Biochemist: The target is the archaeal UPF0215 protein ApAK_01125: MFKRKARVIGIDDAPFKKGINMSTTLVMVLYRLDFIVEKVIAGKIEVDGSDATDAIIGMFRKLSISTAEAFITEGVTLGGFNIPSIRDIHAETGIPFISYVRRPPDIPAMEKALGKINNNVSLANLRSLKLEPVNIGNEVIYLNLEGIGKEEALSLLLASTRTGKTPEPVRLSHLIASGLANCY

The starting minibinder is: MTEFERLQAELEEVRKQMTEEEFEKYYNALSKNFKEKGEDVEKDAEALRILVVAMIDIAEELNS

Predicted complex (target, then binder):
């Protein structure tokens, strides 16, 4: 079980318009499991680009912490088809990474799209996904994990969820990112 | 001092670290978006806390 003051890091990007926005806002929220927001880091990633891995690592370093229980993100993509390497993020930060989706992604369609835009970095990262189904109540979700087992990851997702079905640090990351999108 | 009053005092410290134009831009963007999603910073101390933490970190980025 996780201590009340254990910390997780939520990540989400802002909505954007393809073909118009060349970048989107990325937000990282340092969140305590006793429901305290400790820090917020904002950054940018290129829409359909290849910089999500480095952006997350750089934003993590600005948090100036040595450890957290995990990064948590919904989805396998950020900024459209800008797909991070969770293996590289874990290797560089020492922090486990939890990505979850509520439906299996259409991998062949995503590979085709990435090939058309010649995004070989994101394509390689897409091909490294290892989605594991887990039961949560009457639903199945799919986890892509690095540095953490599926039982502990599910426990963290549940511990970080206050209301509804979205972990609070992810919800707050989106809330802040969408607000800041109007400033950039 | 109430939690709300303490958070307002912290927000005033953030105001000193940026131009009035910058403060109004980020504050209004965040507060309006929060309210549209059910988070009213004028009525809910937790919503205000989230906004204040974001504003502190924005100010640090602007001054780095």
């Amino acid at each position: 079980m996780f201590k009340r003051k254990a910390r997780v890091i939520g990540i989400d990007d802002a909505p954007f318009k393809k073909g118009i926005n060349m970048s989107t806002t990325l937000v990282m929220v340092l969140y305590r499991l006793d429901f305290i927001v400790e820090k917020v880091i904002a950054g940018k990633i290129e829409v359909d680009g290849s910089d999500a891995t480095d952006a997350i690592i750089g934003m993590f370093r600005k948090l100036s912490i040595s450890t957290a229980e995990a990064f948590i993100t919904e989805g396998v993509t950020l900024g459209g088809f800008n797909i991070p390497s969770i293996r590289d993020i874990h290797a560089e930060t020492g922090i486990p990474f939890i990505s979850y989706v509520r439906r299996p992604p259409d991998i062949p369609a995503m590979e085709k799209a990435l090939g058309k835009i010649n995004n070989n970095v994101s394509l390689a990262n897409l091909r490294s996904l290892k989605l594991e189904p887990v039961n949560i109540g009457n639903e199945v979700i799919y986890l892509n994990l690095e540095g953490i087992g599926k039982e502990e990851a599910l426990s963290l997702l549940l511990a970080s969820t206050r209301t509804g079905k979205t972990p609070e640090p992810v919800r707050l990351s989106h809330l802040i990112a969408s607000g800041l999108a109007n400033c950039y | 001092m109430t939690e709300f009053e303490r958070l307002q005092a912290e927000l005033e410290e953030v105001r000193k670290q940026m131009t009035e134009e910058e403060f109004e831009k980020y504050y209004n963007a965040l507060s309006k978006n929060f309210k549209e999603k059910g988070e009213d910073v004028e009525k809910d101390a937790e919503a205000l806390r989230i906004l204040v933490v974001a504003m502190i970190d924005i100010a640090e980025e602007l001054n780095s």

Structural biologist: Every structure and outcome here is predicted by computation, and none is measured in a laboratory.

Biochemist: What happens when the binder changes Asn33 to Phe, Ala54 to Gly and Glu61 to Gln?

Structural biologist: The design ranks far lower than the start, our reference. Asn33, in helix 2, hydrogen-bonded to target Ser178 and the Leu175 backbone, which Phe's ring cannot do. In helix 3, Ala54 touched target Val40 and Glu61 paired with target Lys62. The new complex is too uncertain to show which change matters.

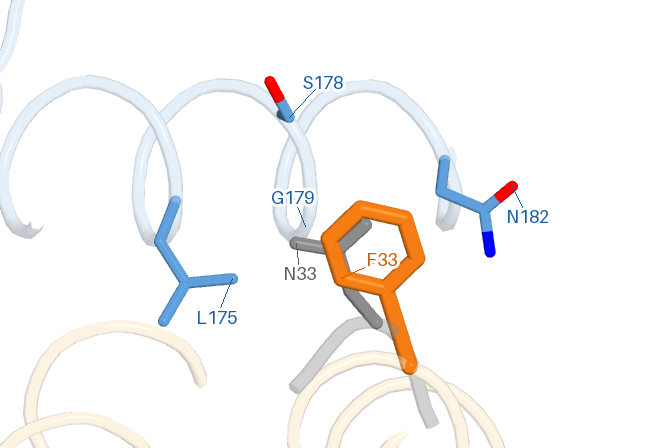
Asn33 to Phe near target Leu175, Ser178 and Gly179, with the old side chain gray, the new orange and target residues blue. Here and below, any dashes link polar atoms that lie close in one sampled model; the description keeps to bonds found in a majority of the models.

Biochemist: And Ala29 to Asn, Glu39 to Tyr and Ala54 to Phe?

Structural biologist: Together they are predicted to be very harmful. Asn29 meets target Cys183, and Phe54 reaches beyond target Val40 to Ile176 and Leu180. In the loop, Tyr39 replaces a salt bridge to target Arg171 with a hydrogen bond. Lost charge pairing or crowding could be responsible.

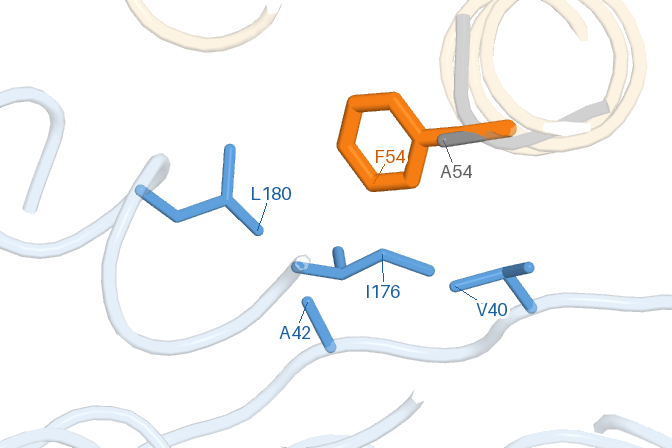
Ala54 to Phe, with target Val40, Ile176 and Leu180.

Biochemist: What about Tyr26 to Val, Asn33 to Tyr and Phe34 to Trp?

Structural biologist: This helix 2 combination ranks lower. Val26 only grazes the target patch that Tyr covered: Leu180, Cys183 and Tyr184. Trp34 gains a hydrogen bond to the target's Leu175 backbone, but Tyr33 loses those Asn made.

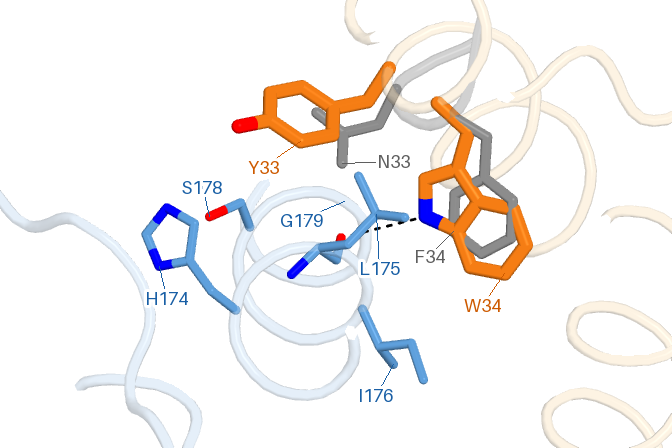
Asn33 to Tyr and Phe34 to Trp, with target Leu175, Ile176 and Ser178.

Biochemist: How does Tyr26 to Leu fare?

Structural biologist: It ranks higher and becomes the reference. Leu makes less contact than Tyr, but binder Ala29 now meets target Cys183, and binder Ile58 meets target Leu180. Removing the ring may let these neighbors settle.

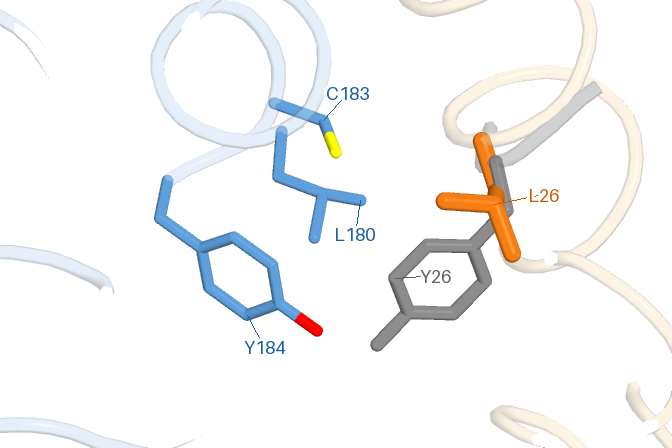
Tyr26 to Leu, with target Leu180, Cys183 and Tyr184.

Biochemist: Next, Ala29 to Leu, Val53 to Tyr and Asp57 to Glu?

Structural biologist: The design ranks much lower. Ala29 lay against target Cys183, while Val53 and Asp57, in helix 3, faced the target strand around Val40. All three grow, so crowding is plausible, but no reliable arrangement emerges to inspect.

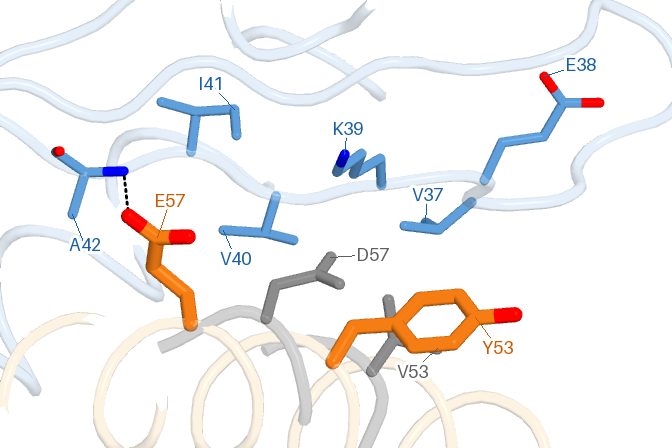
Val53 to Tyr and Asp57 to Glu, along target Val37 through Ala42.

Biochemist: What of Glu10 to Ile, Lys37 to Gln and Glu61 to Gln?

Structural biologist: They are predicted to be harmless, with no gain, so the reference stays. Position 10, in helix 1, makes no lasting target contact either way. Gln37 keeps Lys's hydrogen bond to target Ser178. Glu61 had no stable partner in the reference, whereas Gln's amide bonds to the backbone of target Val40 and Ala42.

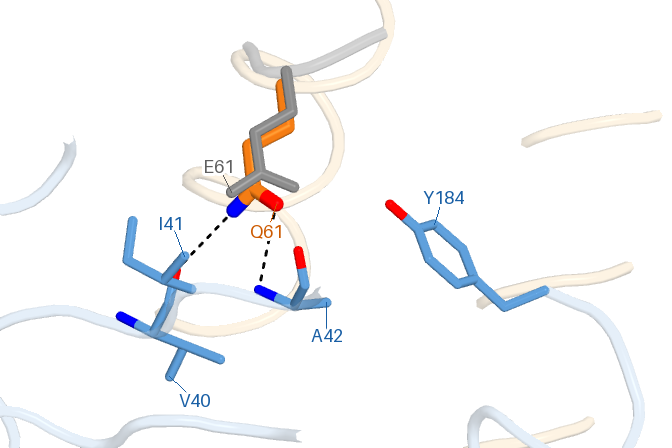
Glu61 to Gln, with target Val40, Ile41 and Ala42.

Biochemist: And Asp57 to Glu by itself?

Structural biologist: That is predicted to be strongly harmful. Glu still touches the target strand but loses Asp's hydrogen bond to the Val40 backbone, and binder Lys37 releases target Ser178. The charge is unchanged, so the extra length probably misplaces the carboxylate.

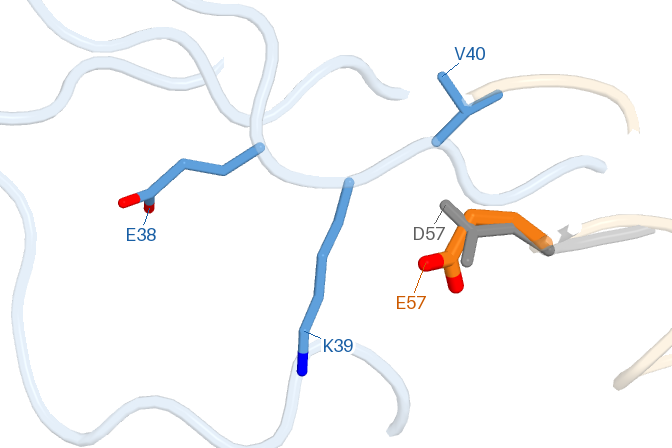
Asp57 to Glu, with target Lys39 and Val40.

Biochemist: What comes of Ala29 to Ser, Glu60 to Tyr and Glu61 to Arg?

Structural biologist: A far lower ranking. Ser29 trades contact with target Asn182 and Cys183 for a hydrogen bond to the Gly179 backbone. Tyr60 finds no steady partner, and Arg61 rests against target Ala42. Binder Lys37 again releases target Ser178, but no single cause is clear.

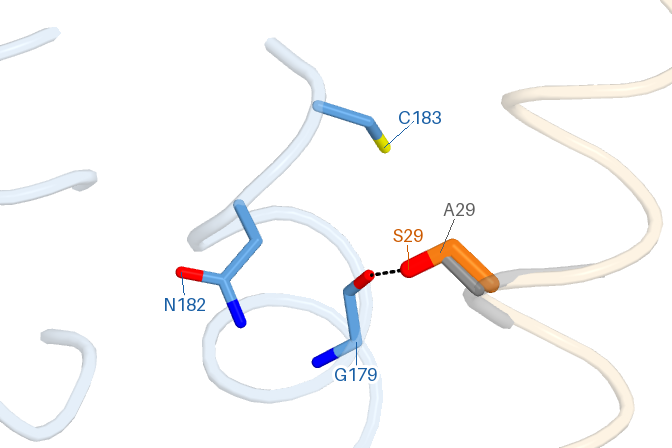
Ala29 to Ser, with target Gly179, Asn182 and Cys183.

Biochemist: How about Leu30 to Phe, Asn33 to His and Glu61 to Met?

Structural biologist: This design also ranks far lower. Met61 reaches target Ala42, but His33 lacks Asn's hydrogen bonds. In helix 2, Phe30 loses Leu's contact with target Gly179, and neighboring Phe34 leaves target Ile176. The new ring may fit poorly against this target helix.

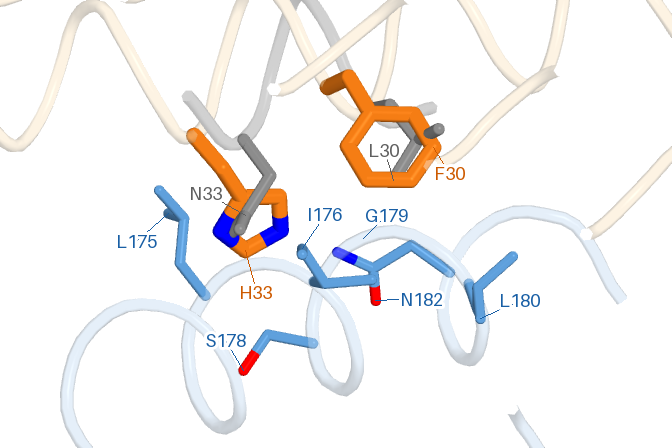
Leu30 to Phe and Asn33 to His, with target Ile176, Ser178 and Gly179.

Biochemist: What do Lys37 to Val, Glu46 to Val and Glu61 to Tyr do?

Structural biologist: They are predicted to be helpful, and all carry forward. Val37 still touches target Leu175, and Tyr61 lies against target Ala42 and Gly43. Binder position 37 loses its hydrogen bond to target Ser178, and position 46, in helix 3, its salt bridge to target Arg162. Nonpolar contact may compensate, though no change is isolated.

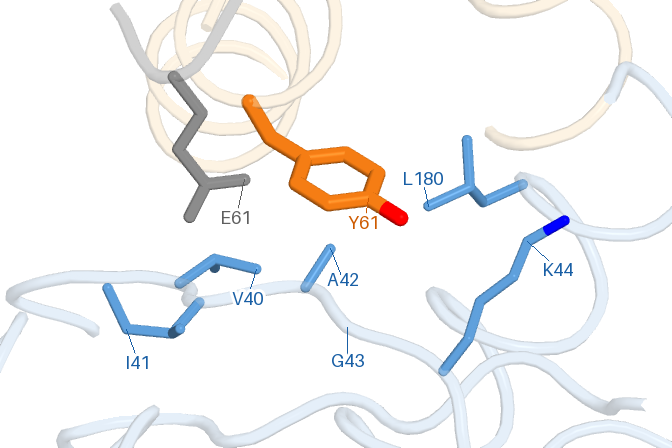
Glu61 to Tyr, with target Ala42 and Gly43.

Biochemist: Then Leu26 to Tyr, Asn33 to His and Val46 to Glu?

Structural biologist: The design ranks far below the new reference. Tyr26 loses target Leu180, and His33 touches target Leu175 without Asn's backbone hydrogen bond. Glu46 regains target Arg162 but sits near target Glu168, where repulsion may offset the pairing.

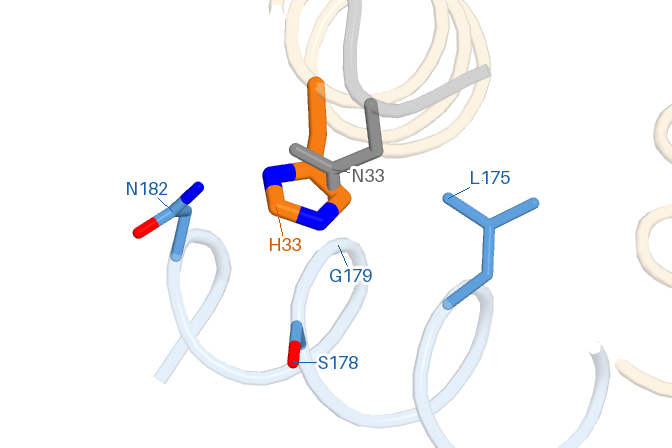
Asn33 to His, with target Leu175, Ser178 and Gly179.

Biochemist: And Asn33 to His with Val53 to Leu and Tyr61 to Gln?

Structural biologist: This ranks higher and takes over as the reference. His33 gives up Asn's hydrogen bond but contacts target Ser178 and Gly179. Val53 touched target Val37, whereas the longer Leu covers Val37 through Val40. Gln61 hydrogen-bonds to target Tyr184 and the Ala42 backbone, and binder Arg49 to the target's Val37 backbone. A closer fit along the strand may explain the gain.

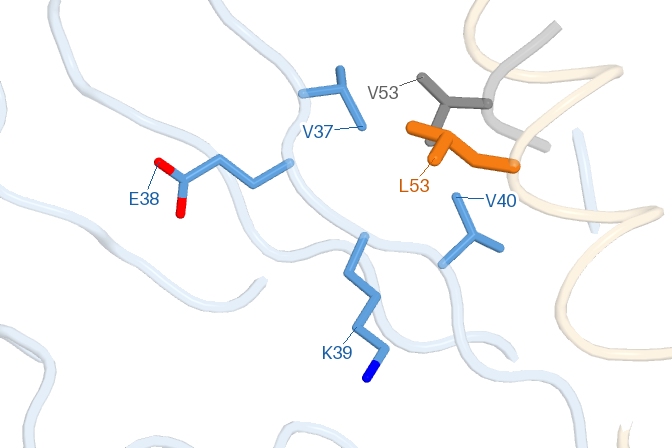
Val53 to Leu, along target Val37 through Val40.

Biochemist: What about Leu30 to Phe, Arg49 to Leu and Ile58 to Thr?

Structural biologist: They are predicted to be very harmful. Leu30 covered target Gly179 and Leu180. Leu49 cannot supply Arg's hydrogen bond, and Thr58 offers less nonpolar surface where Ile met target Leu180 and Tyr184. The binder's placement becomes too uncertain to describe new contacts.

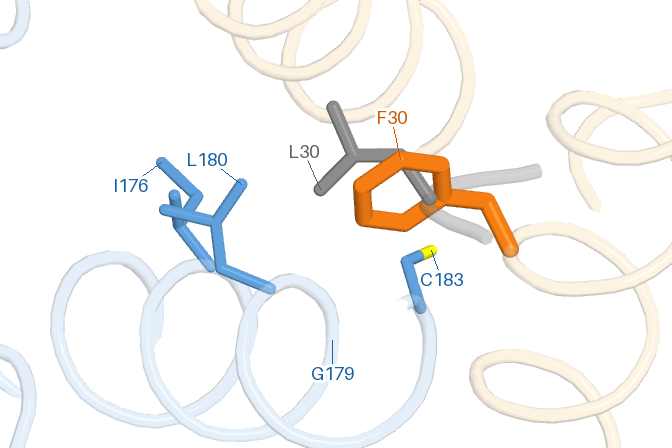
Leu30 to Phe, with target Ile176, Gly179 and Leu180.

Biochemist: How does Leu53 to Ala fare?

Structural biologist: It ranks far lower. Ala only brushes the strand that Leu covered, and binder Arg49 and Ile50 both lose target Val37. Leu's reach seems to support its neighbors too.

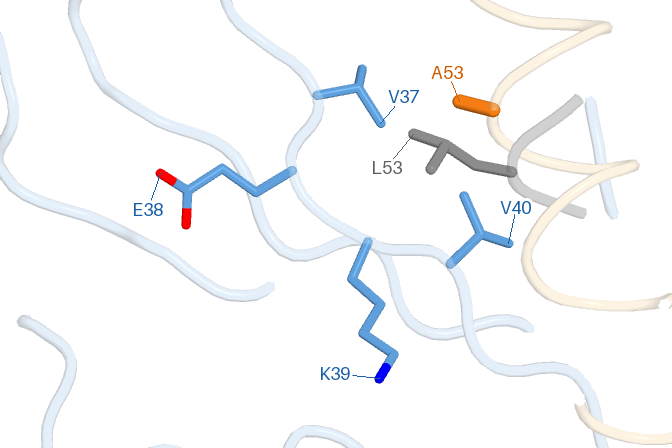
Leu53 to Ala, along target Val37 through Val40.

Biochemist: And Ile50 to Phe?

Structural biologist: The prediction is strongly harmful. From helix 3, Ile bridged target Val37, Leu172 and Ile176. Phe loses Ile176, and binder Leu53 loses target Lys39. A flat ring apparently suits this hydrophobic patch less than a branched chain.

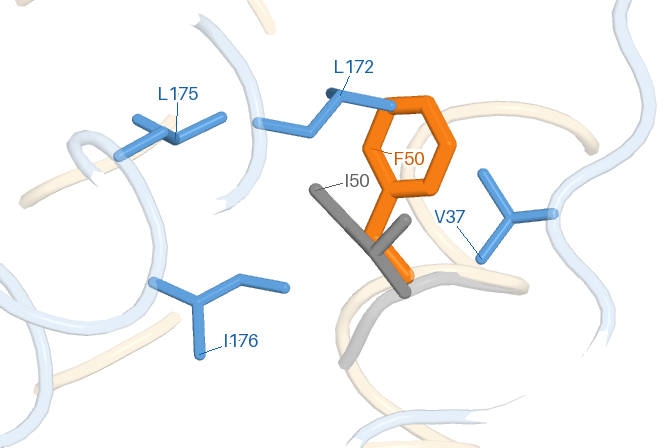
Ile50 to Phe, with target Val37, Leu172 and Ile176.

Biochemist: What about Ala54 to Leu?

Structural biologist: It ranks lower. Leu contacts target Val40, Ile176 and Leu180 more fully than Ala, but binder Ile58 loses target Leu180. The added bulk may displace a useful neighbor.

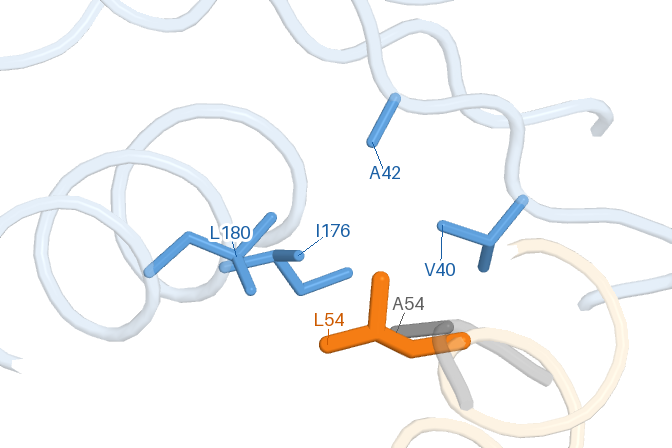
Ala54 to Leu, with target Val40, Ile176 and Leu180.

Biochemist: Which design is best overall?

Structural biologist: The one carrying Leu26, His33, Val37, Val46, Leu53 and Gln61. It ranks far higher than the start, with a confidently predicted interface: MTEFERLQAELEEVRKQMTEEEFEKLYNALSKHFKEVGEDVEKDAVALRILVLAMIDIAEQLNS

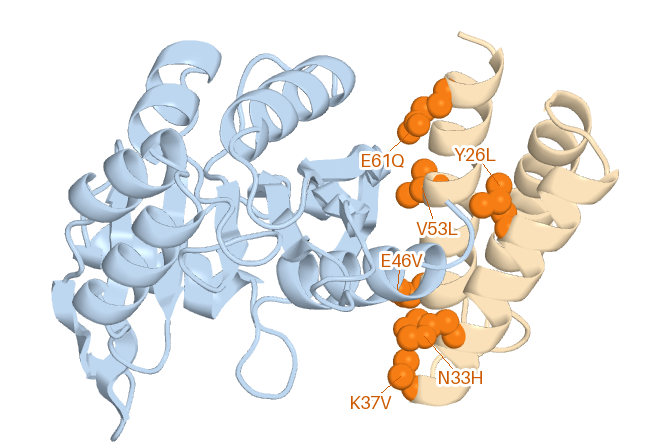
The final complex, with the target pale blue, the binder pale orange and side chains that differ from the start as orange spheres.

Biochemist: So what does this target want from a binder?

Structural biologist: The predictions favor nonpolar side chains of fitting size against its helix and neighboring strand. Binder Leu30, Phe34, Ile50 and Ile58 cover the target helix from Leu172 to Leu180, while Leu53 lies along the strand. Position 54 does best as Ala, and Leu is preferred to Tyr at 26.

Polar groups secure the edges. Binder Arg49, Asp57 and Gln61 hydrogen-bond to the strand's backbone, Asp57 also pairs with target Lys62, and binder Glu39 pairs with target Arg171.

The clearest things to avoid are Phe at 50, Ala at 53, Leu at 54 and Glu at 57. Phe at 30 and replacements for Ala29 also look unfavorable, though they appear only alongside other changes.